Q: The target is EACC1, an effector-associated constant component from Streptomyces.

Target sequence: MRVDVRVTAEADELRSLHNWLRADTDIRRSSSLTLQEQPPEPGQMGSLVDVIQLVTDNGWSAASFVVALAAWKRTRPQDPRIEIRRGDTVIVLTQCSDDEIDRVVRALETPAADAAPEA

Starting binder sequence: NKEAQIKKLYAEFKRFLKKLLRIAAKALAEVGDNDDDIIDIIKIVGKGAKIAYKNFKKKLDKILNS

Structure prediction before any mutation:
């Protein structure tokens, strides 16, 4: 499963998230974790656009991943906005409510055939 | 065959709970002694545990009814 994670914050926050996910030994054993740089938006110091790409083979539950993101977000004084993209589905974590976490987990666990848009 | 499936499911569930505890430990180490941050970390991990338990029960019922 391939998932792209973007944070709307300074580049240090994306690197902090990358290090957070890399420190999980289960992720390191069963997944690929790639930090990709994208050009920052012109004139925006706090809106650097960097993407962490997560490629998992197996053995990593969507719930574990979402909880790791939410926990990391709670440790940040800036309370960064997290955007999670899987294919055409984009979900934003802002408050990390029960509903947000459940929606992200369901989006990551949905089979591609059933999750396909009607387009 | 069902007994082997249930055993595997339970092992996966326990492994997942251990992951949640590791996540909690890392987050608690980062936030230090702030009571509000500690409580929120526990709530986030607790939400994960609830989701995992619901999924465990759902999968267990599926095995038992197959």
């Amino acid at each position: 499963m391939r998932v792209d994670v973007r944070v709307t914050a300074e580049a240090d926050e994306l690197r902090s998230l990358h290090n957070w996910l890399r420190a999980d030994t289960d992720i390191r054993r069963s997944s690929s974790l790639t930090l990709q740089e994208q050009p920052p938006e012109p004139g925006q110091m706090g809106s650097l656009v960097d993407v962490i790409q997560l490629v998992t083979d197996n053995g990593w539950s969507a719930a574990s991943f979402v909880v790791a993101l939410a926990a990391w977000k709670r440790t940040r004084p800036q309370d960064p906005r997290i955007e999670i993209r899987r294919g055409d589905t984009v979900i934003v974590l802002t408050q990390c409510s029960d509903d947000e976490i459940d929606r992200v987990v369901r989006a990551l666990e949905t089979p591609a055939a059933d999750a396909a848009p009607e387009a | 065959n069902k007994e082997a499936q249930i055993k595997k499911l339970y092992a996966e569930f326990k492994r997942f709970l251990k992951k949640l505890l590791r996540i909690a430990a890392k987050a608690l180490a980062e936030v230090g002694d702030n009571d509000d941050d500690i409580i929120d970390i526990i709530k986030i991990v607790g939400k994960g545990a609830k989701i995992a338990y619901k999924n465990f029960k759902k999968k267990l019922d599926k095995i038992l009814n197959s």

A: Every structure and binding outcome here is a computed prediction, with nothing measured.

Q: What does Lys26→Ile/Asp36→Trp do to the starting binder?

A: Binder Lys26 rests against target Trp20 and hydrogen-bonds to its backbone, while Asp36 only grazes target Arg74. Computed binding goes down sharply. The candidate has no reliably predicted position on the target, so its contacts are unknown. Isoleucine lacks lysine's reach and charge, which may matter, but the new tryptophan could also be responsible.

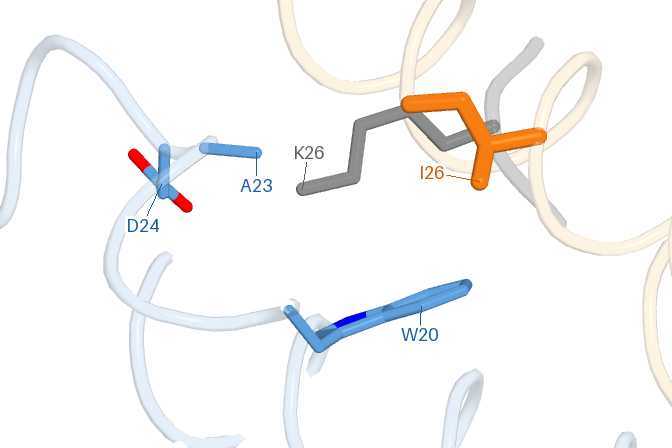
Binder Lys26→Ile beside target Trp20, Ala23 and Asp24, with the old side chain gray, the new one orange and target residues blue. In every panel, a dashed line is a polar contact in that particular model; only those that persist from model to model count as bonds in the text.

Q: What about Lys26→Arg/Lys62→Glu?

A: Lys26 is again the partner of target Trp20, and binder Lys62 has no lasting target contact. Computed binding stays about level, so the starting design remains the current lead. Arg26 keeps the packing and backbone bond and also touches target Ala23, while binder Glu30 gains a salt bridge to target Arg76. Arginine, another long, positive hydrogen-bond donor, probably does much the same job as lysine.

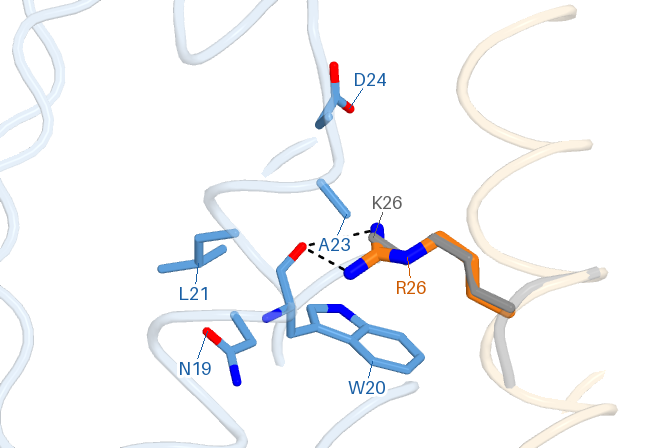
Binder Lys26→Arg with target Trp20, Ala23 and Asp24.

Q: How does Ile44→Leu/Lys47→Leu fare?

A: On the binder's second helix, Ile44 lies against target Ala70, Ala71 and Arg74. Lys47 bonds to the backbone of target Cys96, touches Ser97 and Ile101, and pairs with Asp98. The replacements send computed binding down. Leu44 no longer reaches target Arg74, which also loses contacts with binder Asp37 and Ile41. Leu47 touches target Asp98 and Ile101 without polar bonds. Leucine's different branching may fit position 44 poorly, though the two effects cannot be separated.

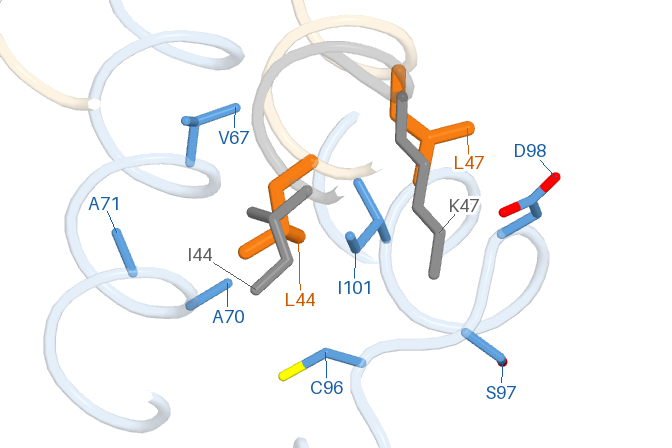
Binder Ile44→Leu/Lys47→Leu with target Ala70, Ala71, Cys96, Asp98 and Ile101.

Q: And Lys14→Leu/Ile39→Asp?

A: Neither binder residue has a steady partner on the target. Computed binding goes down. The new side chains have no partner either, but binder Lys26 loses its backbone bond, while Arg15 and Glu30 gain salt bridges to target Asp26 and Arg76. These contacts do not clearly explain the decline. Aspartate, a poor helix former, might unsettle the second helix.

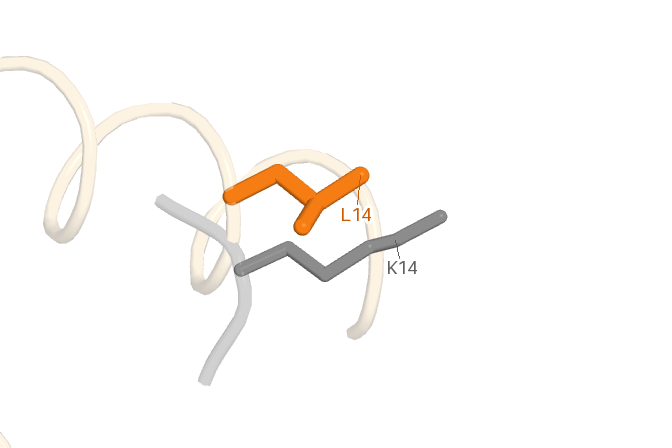
Binder Lys14→Leu, with no target residue near enough to show.

Q: What happens with Ile44→Phe/Gly48→Trp?

A: Ile44 sits on target Ala70, Ala71 and Arg74, and Gly48 just brushes target Val67. Computed binding goes down for this candidate. Both new rings reach target Val67 and Ile101, and Trp48 also meets Val105. However, binder Leu20 and Ala27 come away from target Val67 and Trp20, and binder Asp37 loses its salt bridge. The added bulk may wedge the first helix off the surface.

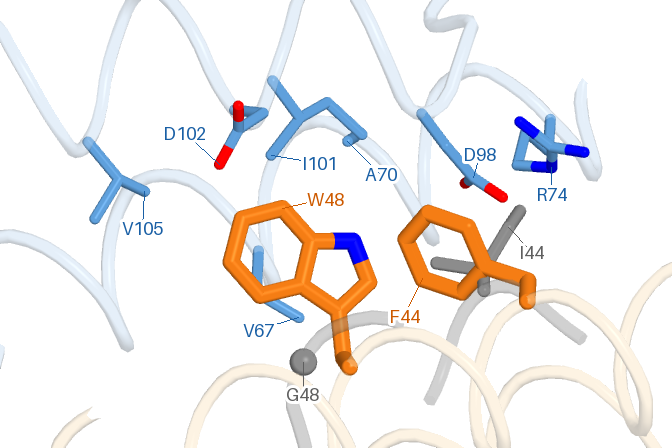
Binder Ile44→Phe/Gly48→Trp with target Val67, Ala70, Arg74, Ile101 and Val105.

Q: What comes of Glu30→Ile/Asp37→Arg?

A: Glu30 leans on target Thr75, and Asp37 forms a salt bridge with target Arg74. Computed binding goes up, and this candidate becomes the current lead. Ile30 touches both target Trp20 and Thr75, while Arg37 bonds to the backbone of target Arg74 despite their like charges. Binder Arg15 also pairs with target Asp26. Nonpolar packing and the backbone bond plausibly outweigh the lost salt bridge, but neither replacement can be credited alone.

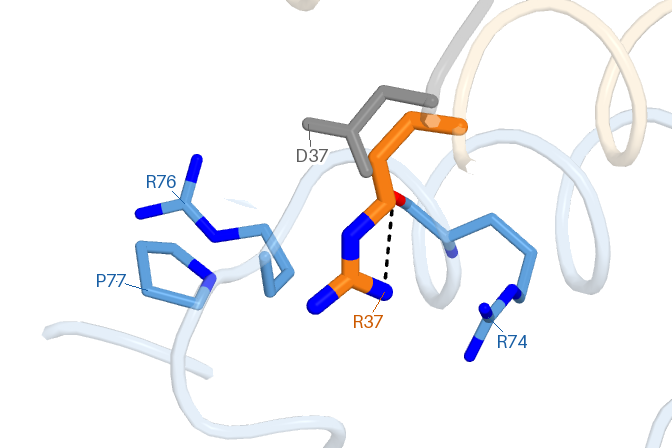
Binder Asp37→Arg with target Arg74, Arg76 and Pro77.

Q: How about Lys19→Ala/Lys47→Ala?

A: In the current lead, Lys19 touches target Asp26, while Lys47 lies along target Asp98 and Ile101 and pairs with Asp102. Computed binding is essentially unchanged, and the replacements are not kept. The alanines preserve the packing, and binder Lys50 picks up a salt bridge to target Asp98, perhaps compensating. Hydrogen bonds from binder Glu12 and Lys26 disappear without evident net cost.

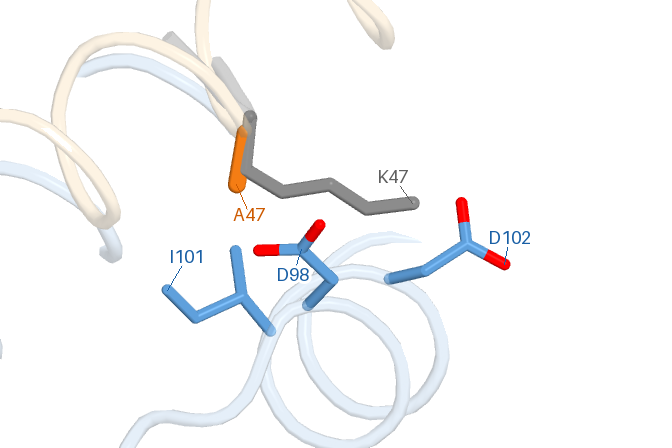
Binder Lys47→Ala with target Asp98, Ile101 and Asp102.

Q: What is the effect of Phe16→Asn/Arg37→Tyr?

A: Phe16, on the first helix, nestles against target Trp60, Ala63 and Ser64, and Arg37 holds the backbone of target Arg74. Here computed binding goes down. Asn16 hydrogen-bonds to target Ser61, Tyr37 merely skims the target from Arg74 to Pro77, and binder Glu12 and Phe13 let go of target Trp60. Losing the aromatic packing, the backbone bond or both could account for it.

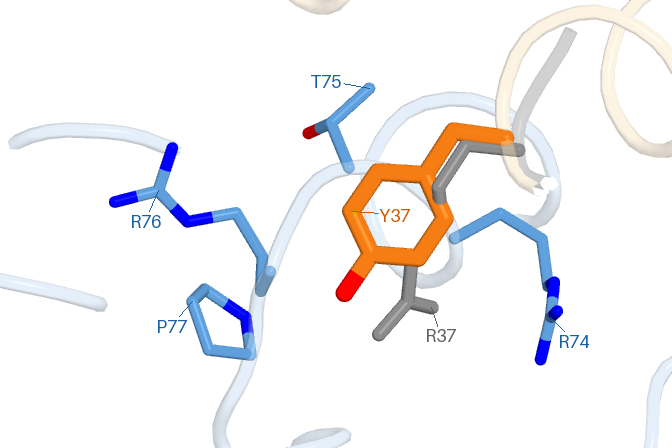
Binder Arg37→Tyr with target Arg74, Thr75, Arg76 and Pro77.

Q: And Val31→Gln/Lys59→Trp?

A: Val31 sits against target Thr75, while Lys59 hardly reaches target Trp60. Computed binding goes down a long way. Gln31 keeps its partner and adds a bond to that residue's backbone, and Trp59 finds no stable contact. Binder Arg15 loses its salt bridge to target Asp26, and binder Ile41 leaves target Ala71. Position 31 may prefer a compact nonpolar group, but the contacts do not explain so large a fall.

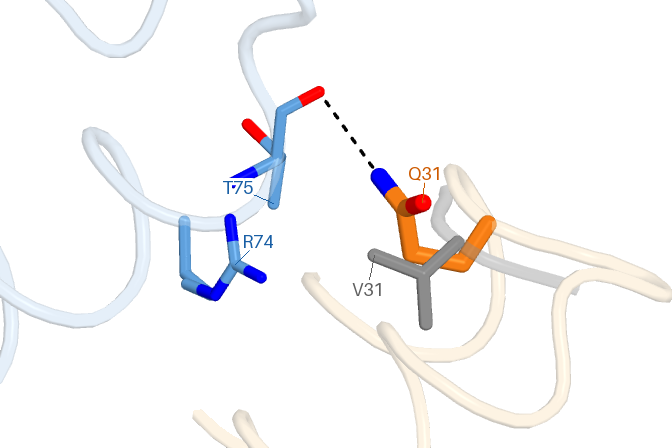
Binder Val31→Gln with target Arg74 and Thr75.

Q: What do the predictions say about Ile23→Met/Asp40→Arg?

A: Ile23 covers target Val67 and Ala68, and Asp40 is salt-bridged to target Arg74. With this pair, computed binding goes down. Met23 keeps its partners and adds target Ala71. Arg40 puts a positive charge beside target Arg74, and binder Lys26 and Arg37 lose their backbone bonds. Turning attraction into repulsion is a likely cause, although methionine may contribute.

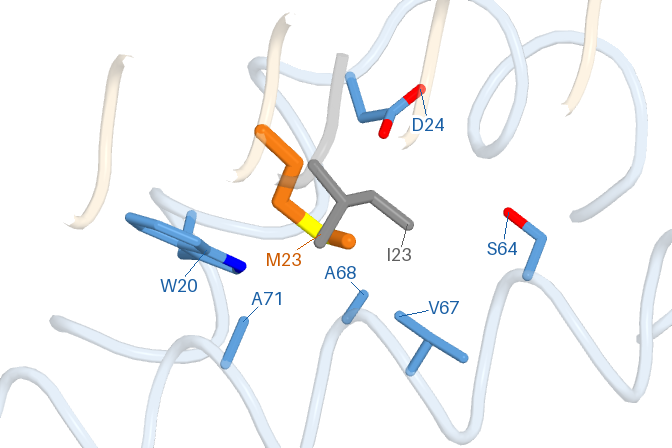
Binder Ile23→Met with target Val67, Ala68 and Ala71.

Q: Where does Lys26→Arg/Lys43→Arg take the design?

A: Lys26 has its packing and backbone bond with target Trp20, whereas Lys43 makes no consistent contact. Computed binding goes up, making this the current lead. Arg26 retains the lysine's contacts, and Arg43 bonds to the backbone of target Cys96 and forms a salt bridge with Asp98. Binder Glu12, Phe13 and Phe16 lose touch with target Trp60. Since Arg26 appears earlier in a neutral pair, Arg43 and its forked, hydrogen-bonding tip seem the likelier source, though that replacement is never tested alone.

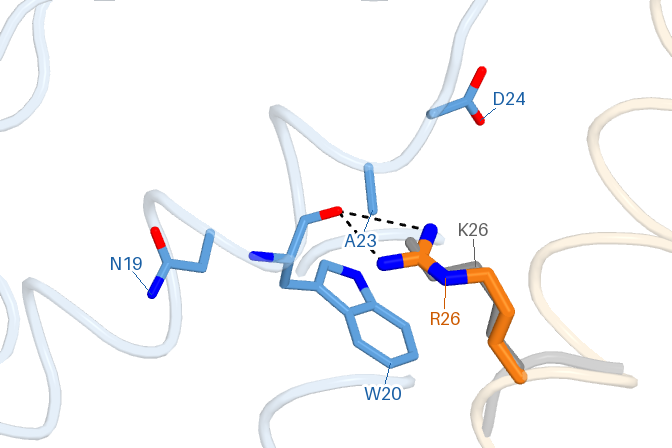
Binder Lys26→Arg with target Asn19, Trp20, Ala23 and Asp24.

Q: What about Phe16→Val/Ile23→Asp?

A: Phe16 now lies on target Ser61, Ala63 and Ser64, and Ile23 on target Val67 and Ala68. Computed binding goes down steeply, and no dependable arrangement of the complex emerges. Burying aspartate's charge against a nonpolar patch is probably costly, and valine may leave the ring's space unfilled.

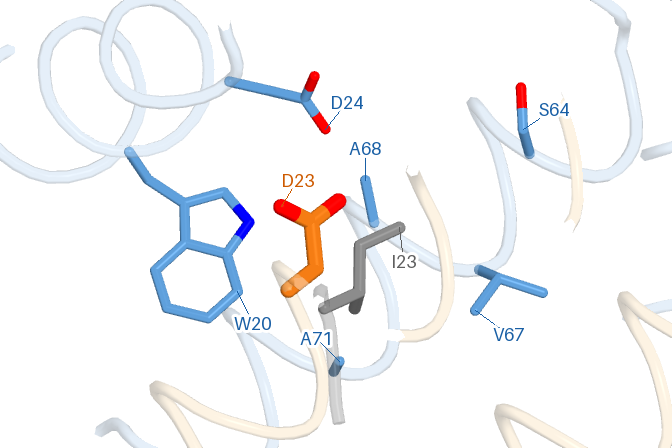
Binder Ile23→Asp, overlaid on the current lead's pose, with target Trp20, Val67, Ala68 and Ala71.

Q: How does Phe16→Tyr/Arg43→Ser do?

A: Phe16 contacts target Ser61, Ala63 and Ser64, while Arg43 engages target Cys96 and Asp98. This takes computed binding down. Tyr16 keeps only target Ser61, and Ser43 has no steady partner. Binder Lys47 switches from target Asp102 to bond with Cys96 and Asp98, and binder Ile44 leaves target Ile101. Serine is probably too short to stand in for arginine, though tyrosine's hydroxyl may also fit poorly.

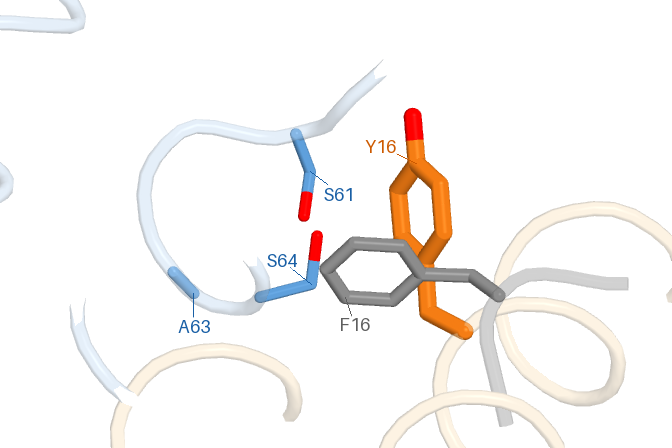
Binder Phe16→Tyr with target Ser61, Ala63 and Ser64.

Q: And Arg26→Val/Ile30→Leu?

A: Both binder residues press on target Trp20, with Arg26 bonding to its backbone and Ile30 also touching target Thr75. Computed binding goes down heavily, and the binder cannot be placed with confidence. This echoes the Lys26→Ile candidate and suggests that a branched nonpolar residue is ill suited to position 26, although Leu30 may share the blame.

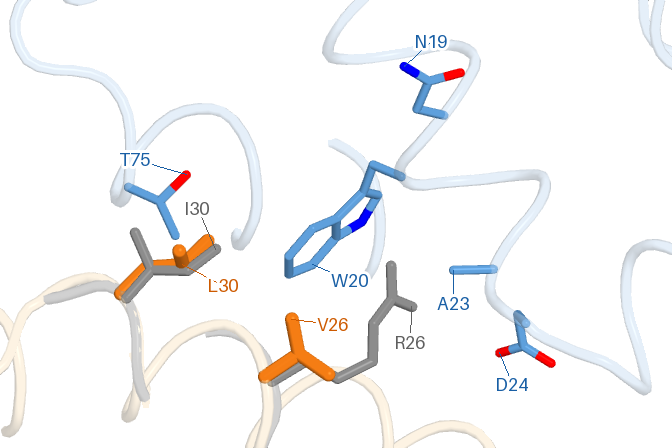
Binder Arg26→Val/Ile30→Leu, overlaid on the current lead's pose, with target Trp20, Asp24 and Thr75.

Q: What does Phe16→Tyr/Arg43→Val give?

A: Again Phe16 starts on target Ser61, Ala63 and Ser64, and Arg43 on target Cys96 and Asp98. Computed binding goes down. Tyr16 touches target Ala63 and Ser64, Val43 has no lasting contact, and binder Asp40 loses its salt bridge. Binder Ile44 also slips off target Val67 and Ile101. The missing arginine may be the cause, but both Tyr16 candidates remove it, so tyrosine's own effect is unresolved.

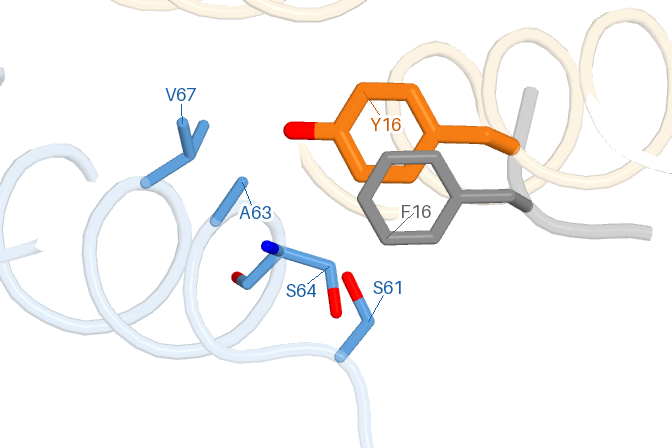
Binder Phe16→Tyr with target Ser61, Ala63, Ser64 and Val67.

Q: How about Arg26→Tyr/Lys58→Val?

A: Arg26 meets both the side and the backbone of target Trp20, and Lys58 has no regular target contact. Computed binding goes down markedly. Tyr26 touches target Trp20 and Ala23 without the backbone bond. Binder Ile30 leaves target Thr75 and binder Arg43 loses its bond to target Cys96, although contacts with target Trp60 return. Position 26 loses its bond harmlessly in the double-alanine candidate, so its charge and flexibility probably matter too.

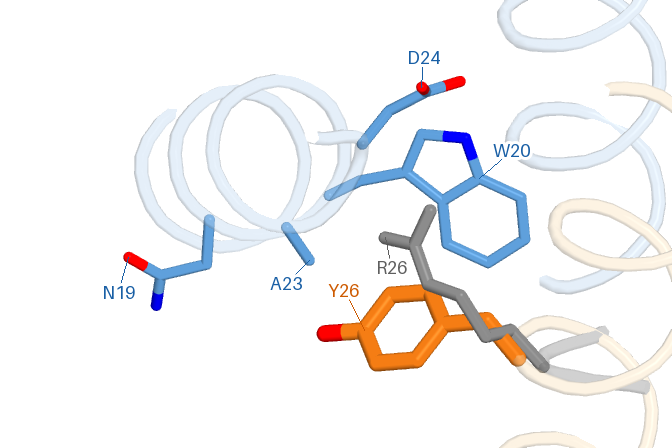
Binder Arg26→Tyr with target Trp20, Ala23 and Asp24.

Q: What happens with Phe13→Lys/Ala52→Glu?

A: Neither binder residue touches the target consistently in the current lead. Computed binding goes up, and both replacements are kept. Glu52 hydrogen-bonds to target Ser61 and rests on Ala63, while Lys13 has no steady partner. Binder Phe16 shifts from target Ala63 and Ser64 to Gly59 and Trp60, and binder Arg15 bonds to the backbone of target Asn58. Glutamate's longer, polar side chain may help seat this target loop, though Lys13 could act indirectly.

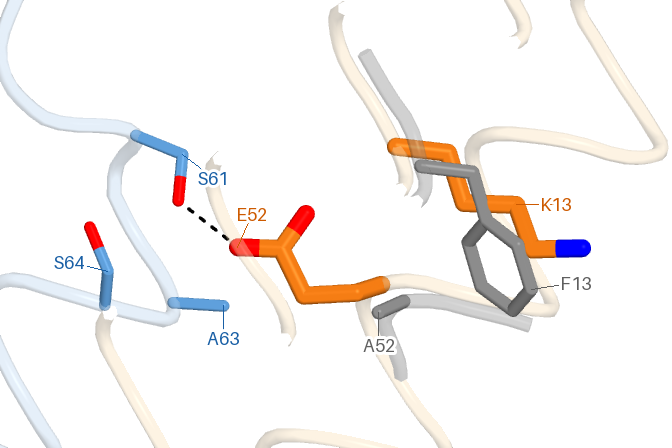
Binder Phe13→Lys/Ala52→Glu with target Ser61, Ala63 and Ser64.

Q: Which design comes out best overall?

A: That candidate does, carrying Phe13→Lys/Lys26→Arg/Glu30→Ile/Asp37→Arg/Lys43→Arg/Ala52→Glu. Its computed binding is far above the starting design's, and its interface is confidently predicted.

Final binder sequence: NKEAQIKKLYAEKKRFLKKLLRIAARALAIVGDNDDRIIDIIRIVGKGAKIEYKNFKKKLDKILNS

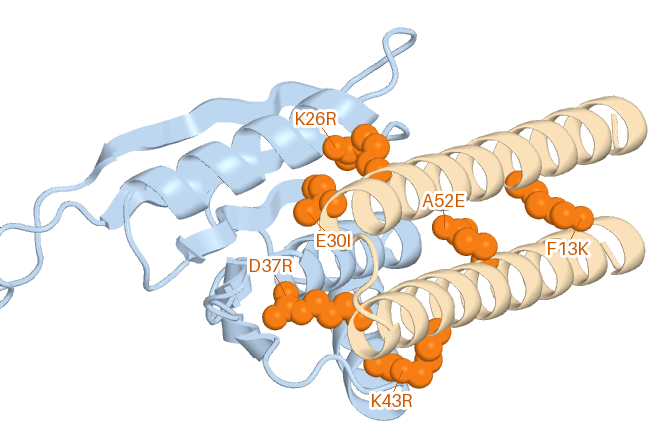
The whole final complex, with the target pale blue, the binder pale orange and side chains that differ from the start as orange spheres.

Q: What does this target want from a binder?

A: The predictions favor a closely fitted nonpolar center, with binder Leu20, Ile23, Ile41 and Ile44 over the target helix from Ser64 to Arg74. Beside it, binder Ala27, Ile30 and Val31 cover target Trp20 and Thr75, and the ring of binder Phe16 meets the loop around target Trp60.

Around that center, they favor polar side chains that reach specific partners. These are lysine or arginine at binder position 26 for target Trp20, Arg37 for the backbone of target Arg74, and Asp40 for that arginine's charge. Binder Arg43 suits target Cys96 and Asp98, and binder Glu52 suits target Ser61. Binder positions 19 and 47 appear to tolerate alanine.

Because the replacements come in pairs, each preference is an inference. On that basis, the predictions argue against nonpolar or aromatic residues at binder position 26, a charge at 23, a positive charge at 40, short side chains at 43 and large rings at 44 and 48. They also favor leaving Phe16, Val31 and Ile44 as they are.